Engineer: The target is caspase recruitment domain family member 18, from simians: MPAPARGAMADQLLFKKRRIFIHSVGAGTINALLDCLLEDRVISQEDMNKVRDENDTVMDKARVLIDLVIGKGPEACRKFIRHLCEEDPPLASKMGLRKGKGEGFNLMSKQSLYLEFGCDFFTCLAS

The starting design is a 65-residue minibinder: DLMAIIRLGMKLDRLFDRLHNQLIEQDRMEYADEDLERDIRITASMIRYDVPIFNTMLREWLAAQ

Structure prediction before any mutation:
């Protein structure tokens, strides 16, 4: 039984964002995701046919697709999230799946952080 | 007093270490983590609060020497 790491496992994360995906995704993104997921062998041809052929609306296709991926487990969900971020960056951002955009900090050295925040520790000592 | 300046400087150093480590962790993640992003915001806010206090205390102490 896997212990959770810091943050949610990918399937738990995707489940939290399920509703946003279903209500926001367009047909083009669904088709791109199906192609990417088939290529990665996350879904089978049978899965693709089920999503595409057994559902009349974009929302129903989205619902079947995301539930199918969640059911396949955390690795499938990681691949889904990666492809979504690549294929529909605005939607991925709306779902909160893209790293670090809201706070604006890039990885930088501790010394660079002192400078970024204007801490005089080093500057005042130089005077 | 000088000891208060040193204590706040040490607190800030720990906060900058924490923020740096949080940014390292965020860089390693494959996707966004809401808890980590919240923790980064909190750490950054604590630094933003304490830095002006530290700067003022240090400058006033230096001017009085």
């Amino acid at each position: 039984m896997p212990a959770p790491a810091r943050g949610a496992m990918a399937d738990q994360l995707l489940f939290k964002k399920r509703r946003i995906f279903i209500h926001s995704v367009g047909a083009g993104t669904i088709n791109a995701l199906l192609d990417c997921l088939l290529e990665d062998r996350v879904i089978s041809q049978e899965d693709m046919n089920k999503v595409r052929d057994e559902n009349d609306t974009v929302m129903d296709k989205a619902r079947v697709l995301i539930d199918l991926v969640i059911g396949k487990g955390p690795e499938a969900c990681r691949k889904f999230i990666r492809h979504l971020c690549e294929e529909d960056p605005p939607l991925a951002s709306k779902m909160g799946l893209r790293k670090g955009k809201g706070e604006g900090f890039n990885l930088m050295s501790k010394q660079s952080l002192y400078l970024e925040f204007g801490c005089d520790f080093f500057t005042c000592l130089a005077s | 007093d000088l000891m208060a300046i040193i204590r706040l400087g040490m607190k800030l150093d720990r906060l900058f270490d924490r923020l740096h480590n949080q940014l390292i962790e965020q860089d390693r993640m494959e996707y966004a983590d809401e808890d980590l992003e919240r923790d980064i915001r909190i750490t950054a806010s604590m630094i933003r609060y304490d830095v002006p206090i530290f700067n003022t205390m240090l400058r006033e102490w230096l001017a009085a020497q």

Where do they meet?

Analyst: The binder's two helices cover a hydrophobic patch around target F105, L113, F117 and C119. Their connecting loop lies against target L13 and L97, among basic residues such as target R78 and K99. All structures and binding effects here are computed and would need experiments to confirm them.

Engineer: The first step is Y to F at position 31 in the loop. Binder Y31 hydrogen-bonds to the target's A10 backbone and touches its L13 and R78. Is binding tighter or looser?

Analyst: Tighter, by prediction, so this becomes the reference, the best design so far and the basis for further changes. Binder F31 loses the hydrogen bond but reaches target I81, and binder E30 gains a salt bridge to target R82. This spot probably prefers a nonpolar ring.

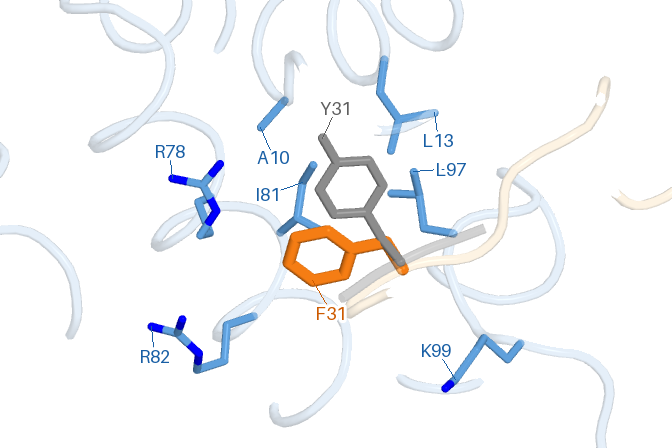
Y to F at position 31, old side chain gray and new orange, with target residues including L13, R78 and I81 in blue. Here and below, any dashes link polar atoms that lie close in one sampled model; only those that persist from model to model count as bonds in the text.

Engineer: Would V to F at position 51, where the second helix meets target F117 and C119, hurt the grip?

Analyst: Yes, it is expected to weaken binding. The ring cannot be placed reliably, so crowding is only a guess.

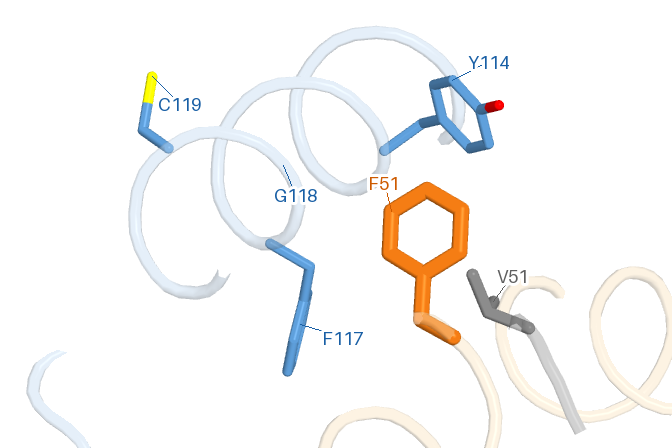
V to F at position 51, near target F117 and C119.

Engineer: Take Q to R at position 26, D to N at 27, E to D at 30 and A to G at 32. The backbones at 26 and 27 bond to target K99, binder E30 pairs with target R78 and R82, and binder A32 bonds to target L97. Does this strengthen the hold?

Analyst: No, predicted binding gets weaker, with no dependable structure. A shorter acid or a floppier loop could be responsible.

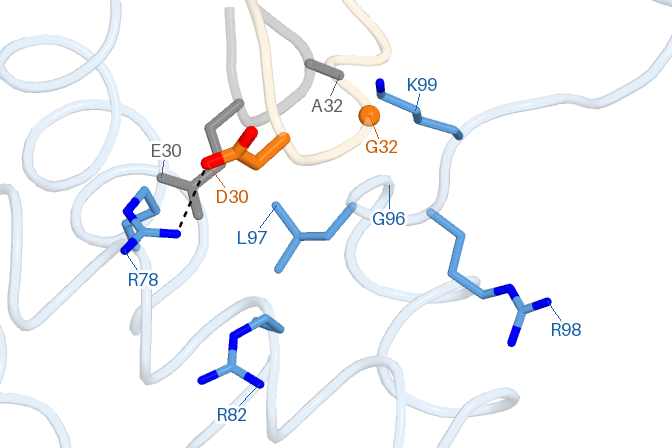
A to G at position 32 and E to D at 30, near target R78, R82 and L97.

Engineer: Binder D13 bonds to target K110 and Y114, binder D27 touches target L107, and binder F31 meets target I81. Do D to E at position 13, D to N at 27 and F to Y at 31 improve complementarity?

Analyst: No, modelled binding worsens. The pose is uncertain, but the first step makes tyrosine a suspect.

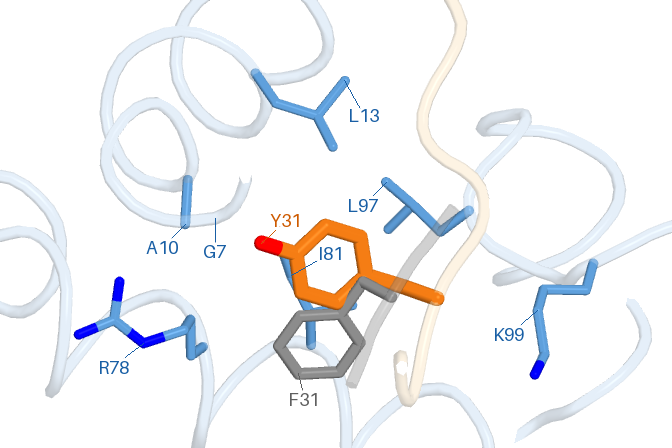
F to Y at position 31, near target L13, R78 and I81.

Engineer: Rank this against the reference: D to E at position 13, A to L at 44, V to M at 51 and R to H at 59. The old residues contact target K110, F105, C119 and D120, respectively.

Analyst: The reference is predicted to bind more strongly. The variant has no trustworthy pose to explain why.

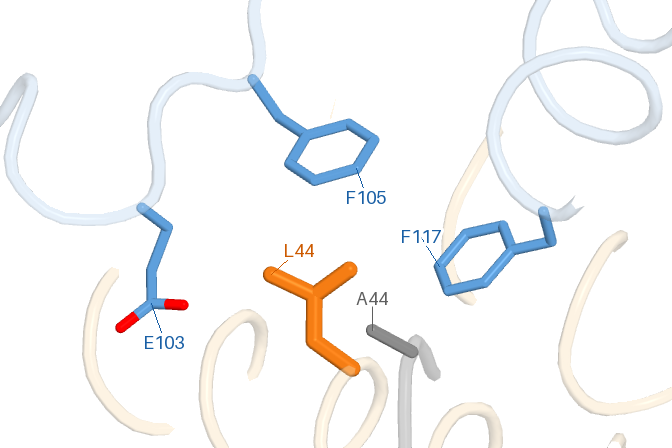
A to L at position 44, near target F105 and F117.

Engineer: Binder L19 and I47 rest on target F117, while binder F31 and A32 meet target I81 and L97. True or false: L to N at position 19, F to W at 31, A to W at 32 and I to L at 47 would favor binding.

Analyst: False; computed binding is far worse. The new contacts are unclear, though two bulky tryptophans in the loop, or a polar amide on the hydrophobic patch, could be costly.

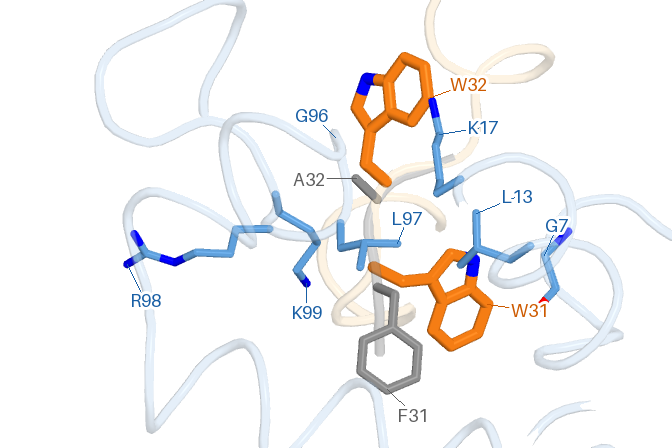
F to W at position 31 and A to W at 32, overlaid on the reference pose near target L13 and L97.

Engineer: Binder H20 bonds to the target's M108 backbone, binder F31 touches target L13, and binder D35 grazes target R6 and K16. With H to Y at position 20, F to Y at 31 and D to E at 35, is binding tighter or looser?

Analyst: Looser, in the prediction, and the geometry is unresolved. Tyrosine at 31 may again contribute.

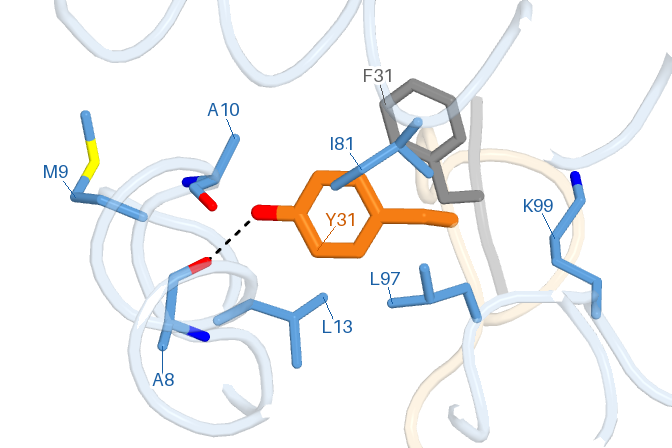
F to Y at position 31, near target A10, L13 and I81.

Engineer: Consider Q to F at position 26, E to M at 37, A to K at 44 and F to Y at 54. In order, the old residues bond to target K99, skim its G100, touch its F105 and F117, and cover its C119 and F121. Would this hurt the grip?

Analyst: No, it should improve it greatly, and this becomes the reference. Binder F26 and M37 both settle against target F105, binder K44 hydrogen-bonds to the target's G104 backbone, and binder Y54 keeps the old ring's partners. Binder D33 gains a salt bridge to target K16, while bridges to target R6 and R82 are lost. Burying target F105 plausibly helps, but no change is isolated.

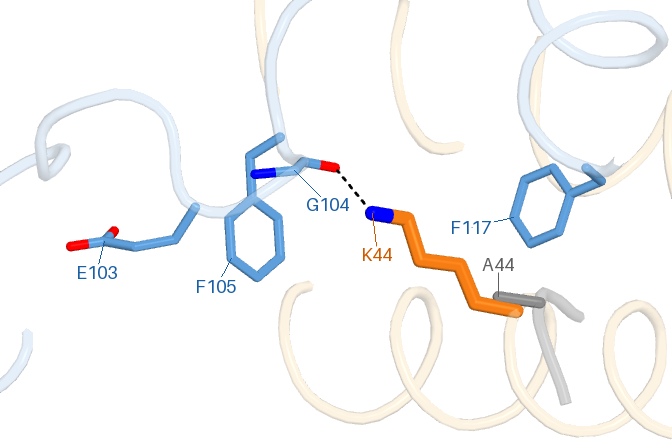
A to K at position 44, near target G104, F105 and F117.

Engineer: Do D to E at position 13, E to D at 30, F to Y at 31 and L to M at 62 strengthen the hold? The old acids pair with target K110 and R78, the ring touches target I81, and the leucine has no steady partner.

Analyst: No, predicted binding gets much weaker. Without a reliable pose, I can only suspect the two loop changes.

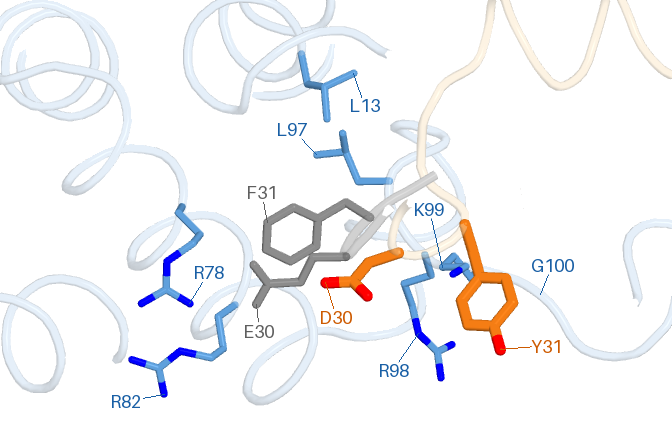
F to Y at position 31 and E to D at 30, overlaid on the reference pose near target L13, R78 and R82.

Engineer: Binder L12 grazes target C119, binder D17 pairs with target K110, and binder K44 and I47 lie on target F117. Do L to M at position 12, D to E at 17, K to H at 44 and I to L at 47 improve complementarity?

Analyst: No, computed binding is about unchanged, so the reference stays. Those contacts survive, which may explain the tolerance, although histidine loses the bond to target G104.

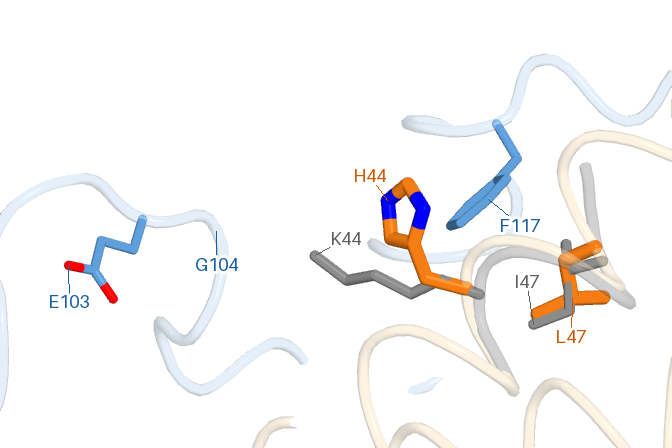
K to H at position 44 and I to L at 47, near target G104 and F117.

Engineer: Rank F to R at position 26, A to I at 32, M to E at 37 and K to M at 44 against the reference. Binder F26 and M37 cover target F105, while binder A32 and K44 bond to target L97 and G104.

Analyst: The reference is far stronger in the prediction. The variant's placement is doubtful, but putting charges beside the aromatic target F105 is a plausible penalty.

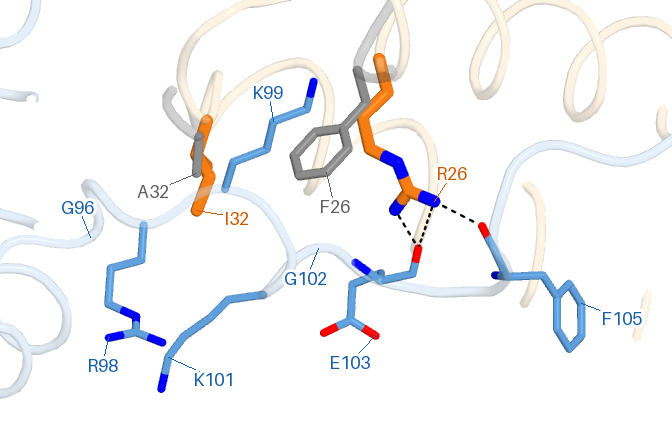
A to I at position 32 and F to R at 26, near target K99 and F105.

Engineer: True or false: D to E at position 33, V to F at 51, N to L at 55 and L to W at 62 would favor binding. The aspartate pairs with target K16, the valine touches target F117 and C119, the asparagine bonds to the target's G118 and D120 backbones, and the leucine makes no lasting contact.

Analyst: False; they are predicted to disfavor it heavily. Binder E33 keeps its bridge and binder W62 stays free. Binder F51 trades target C119 for Y114 and G118, while binder L55 meets target F121 and binder Y54 loses it. The missing hydrogen bonds at 55 and the rearranged packing may both matter.

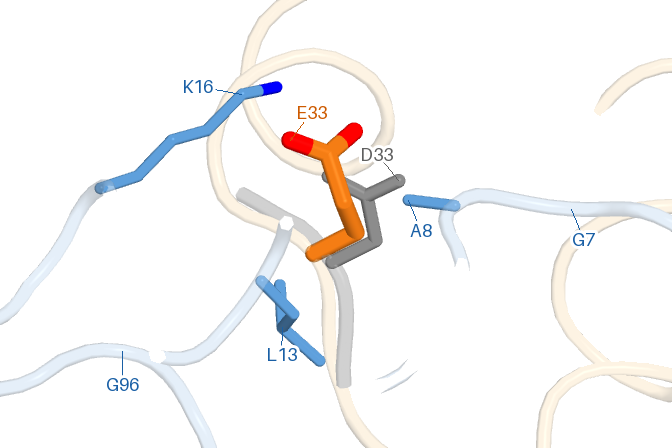
D to E at position 33, near target L13 and K16.

Engineer: Binder F31 now touches target L13, R78, I81 and R82. Does F to Y at position 31, alone, make binding tighter or looser?

Analyst: Much looser, as modelled. Tyrosine bonds to the target's A8 backbone but leaves its R78 and R82, and binder D33 loses its bridge to target K16. Accommodating the hydroxyl seems to cost the loop more than the hydrogen bond repays.

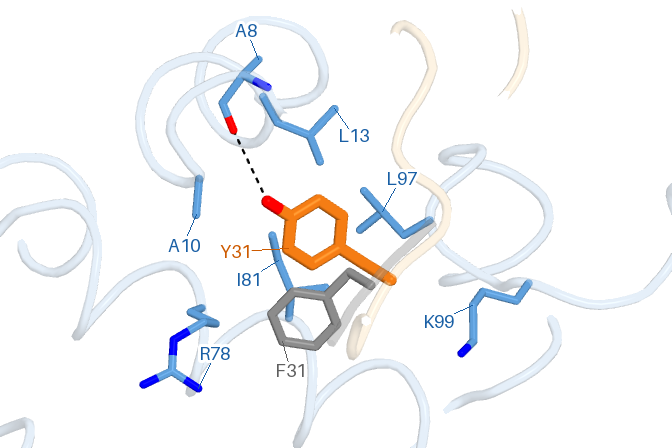
F to Y at position 31, near target A8, L13 and I81.

Engineer: Would M to K at position 3, D to E at 13, M to A at 29 and Y to F at 54 hurt the grip? Position 3 has no stable partner, 13 bonds to target K110 and Y114, 29 to target K99, and 54 touches target C119 and F121.

Analyst: Yes, weaker binding is expected. Those bonds persist, but binder F54 loses target C119, and packing around target K110 and L107 alters. The contacts single out no cause.

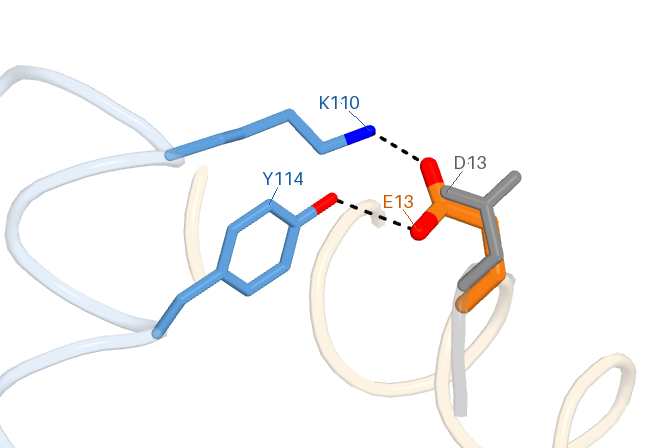
D to E at position 13, near target K110 and Y114.

Engineer: Binder E30 forms a salt bridge with target R78. Does E to Q at position 30 strengthen the hold?

Analyst: No, computed binding gets far weaker. Glutamine loses the bridge and only brushes the target, while neighboring loop residues shed contacts. Since the two side chains are similar in size, the charge probably anchors the loop.

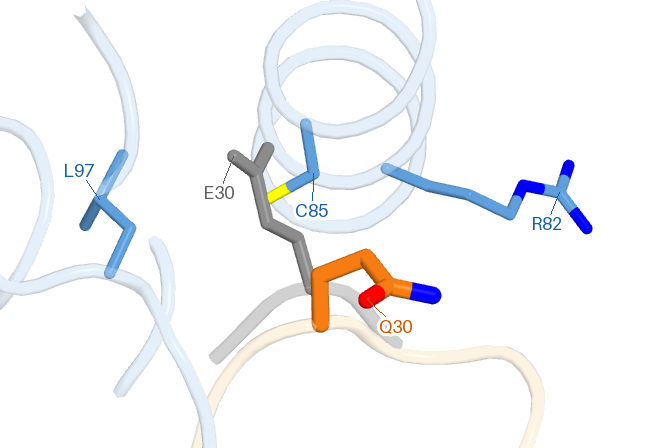
E to Q at position 30, with the old binder overlaid on the new pose near target R82, C85 and L97.

Engineer: Do H to I at position 20, E to D at 30 and F to M at 31 improve complementarity? Their present partners include target M108, R78 and I81, respectively.

Analyst: No, predicted binding worsens sharply, and no clear pose emerges. Isoleucine's side chain cannot hydrogen-bond, and the loop may miss both the longer acid and the ring.

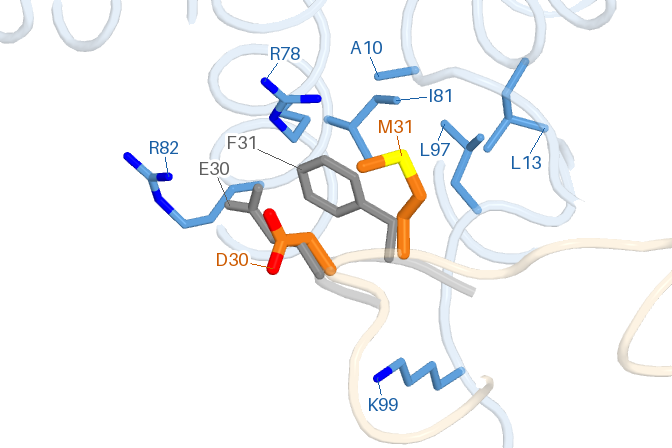
F to M at position 31 and E to D at 30, near target R78, I81 and R82.

Engineer: Rank D to T at position 13, D to T at 27 and D to V at 33 against the reference. These aspartates contact target K110, L107 and K16, respectively.

Analyst: The reference is expected to bind far more strongly. The new contacts are uncertain, but removing acids beside target lysines probably sacrifices attraction.

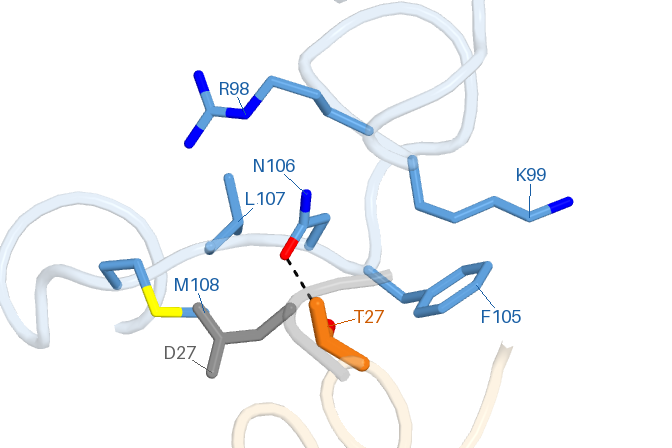
D to T at position 27, near target K99 and L107.

Engineer: Binder D13 bonds to target K110 and Y114, binder D27 contacts target K99 and L107, and binder R41 lies on target F105. True or false: D to E at position 13, D to N at 27 and R to L at 41 would favor binding.

Analyst: True, by prediction, and this becomes the reference. Binder N27 adds a hydrogen bond to the target's F105 backbone, binder L41 rests against that same residue, and binder E13 only skims target K110 and F122. An amide can donate a bond that aspartate cannot, and leucine suits an aromatic neighbor. Either may help, though the changes at 13 and 27 also appear in losing combinations.

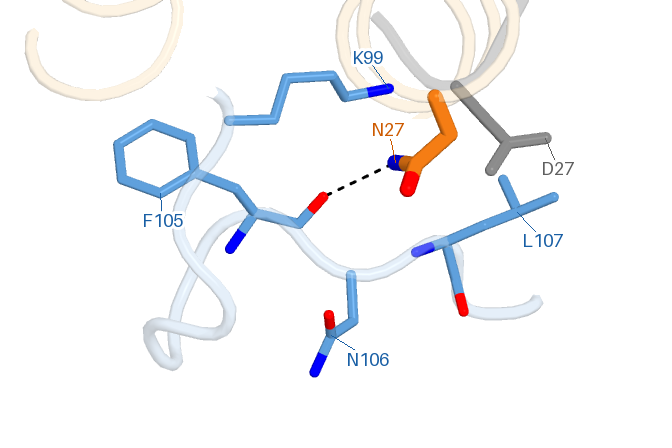
D to N at position 27, near target F105, N106 and L107.

Engineer: Binder K44 bonds to the target's G104 backbone and touches its F117. With K to Q at position 44, is binding tighter or looser?

Analyst: Far looser, as computed. Glutamine keeps target F117 but loses G104, and the binder shifts. Lysine may help fix the pose, yet the earlier histidine variant loses that bond without evident cost, so the bond alone is an incomplete explanation.

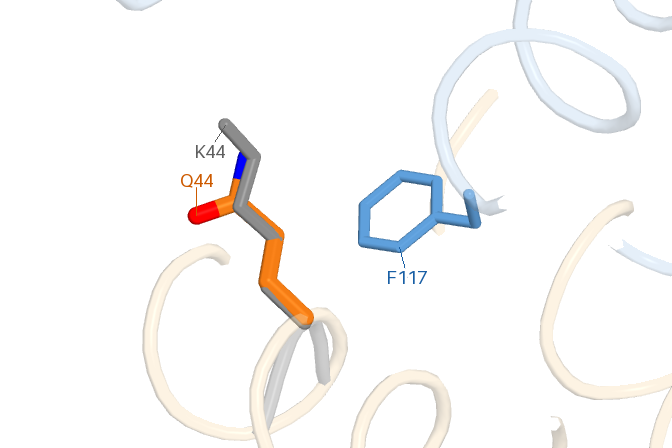
K to Q at position 44, with the old binder overlaid on the new pose near target F117.

Engineer: Which design is best overall?

Analyst: The current reference, predicted to bind far better than the start, with a confidently modelled interface. It carries E13, F26, N27, F31, M37, L41, K44 and Y54: DLMAIIRLGMKLERLFDRLHNQLIEFNRMEFADEDLMRDILITKSMIRYDVPIYNTMLREWLAAQ

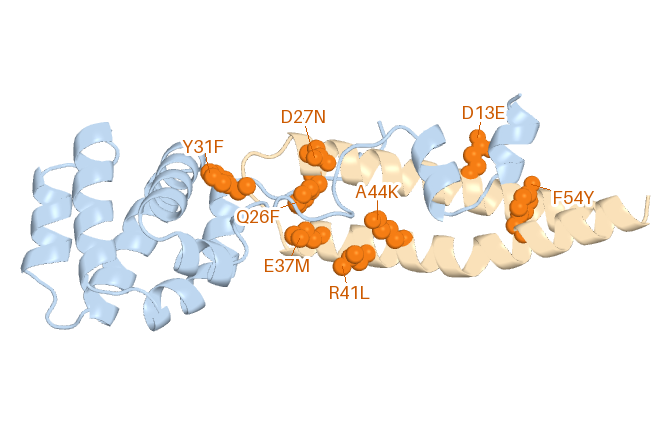
The final complex, target pale blue and binder pale orange, with side chains that differ from the start as orange spheres.

Engineer: What does this target want from a binder?

Analyst: The predictions favor glutamate at binder position 30 facing target R78, phenylalanine at 31 against target L13 and I81, and lysine at 44 beside target G104, though histidine is tolerated there in one combination. Single changes support those three positions.

Grouped changes suggest hydrophobic side chains at 26, 37 and 41 around target F105, and an amide at 27 for its backbone. The favored design also keeps binder F16, L19, I47 and V51 on target F117, acids at 17 and 33 beside target lysines, a small alanine at 32, and binder H20 and N55 bonded to the target's backbone.

The predictions argue against tyrosine at 31, glutamine at 30 or 44, and phenylalanine at 51. Less certainly, they disfavor bulk at 32 and charges at 26 and 37.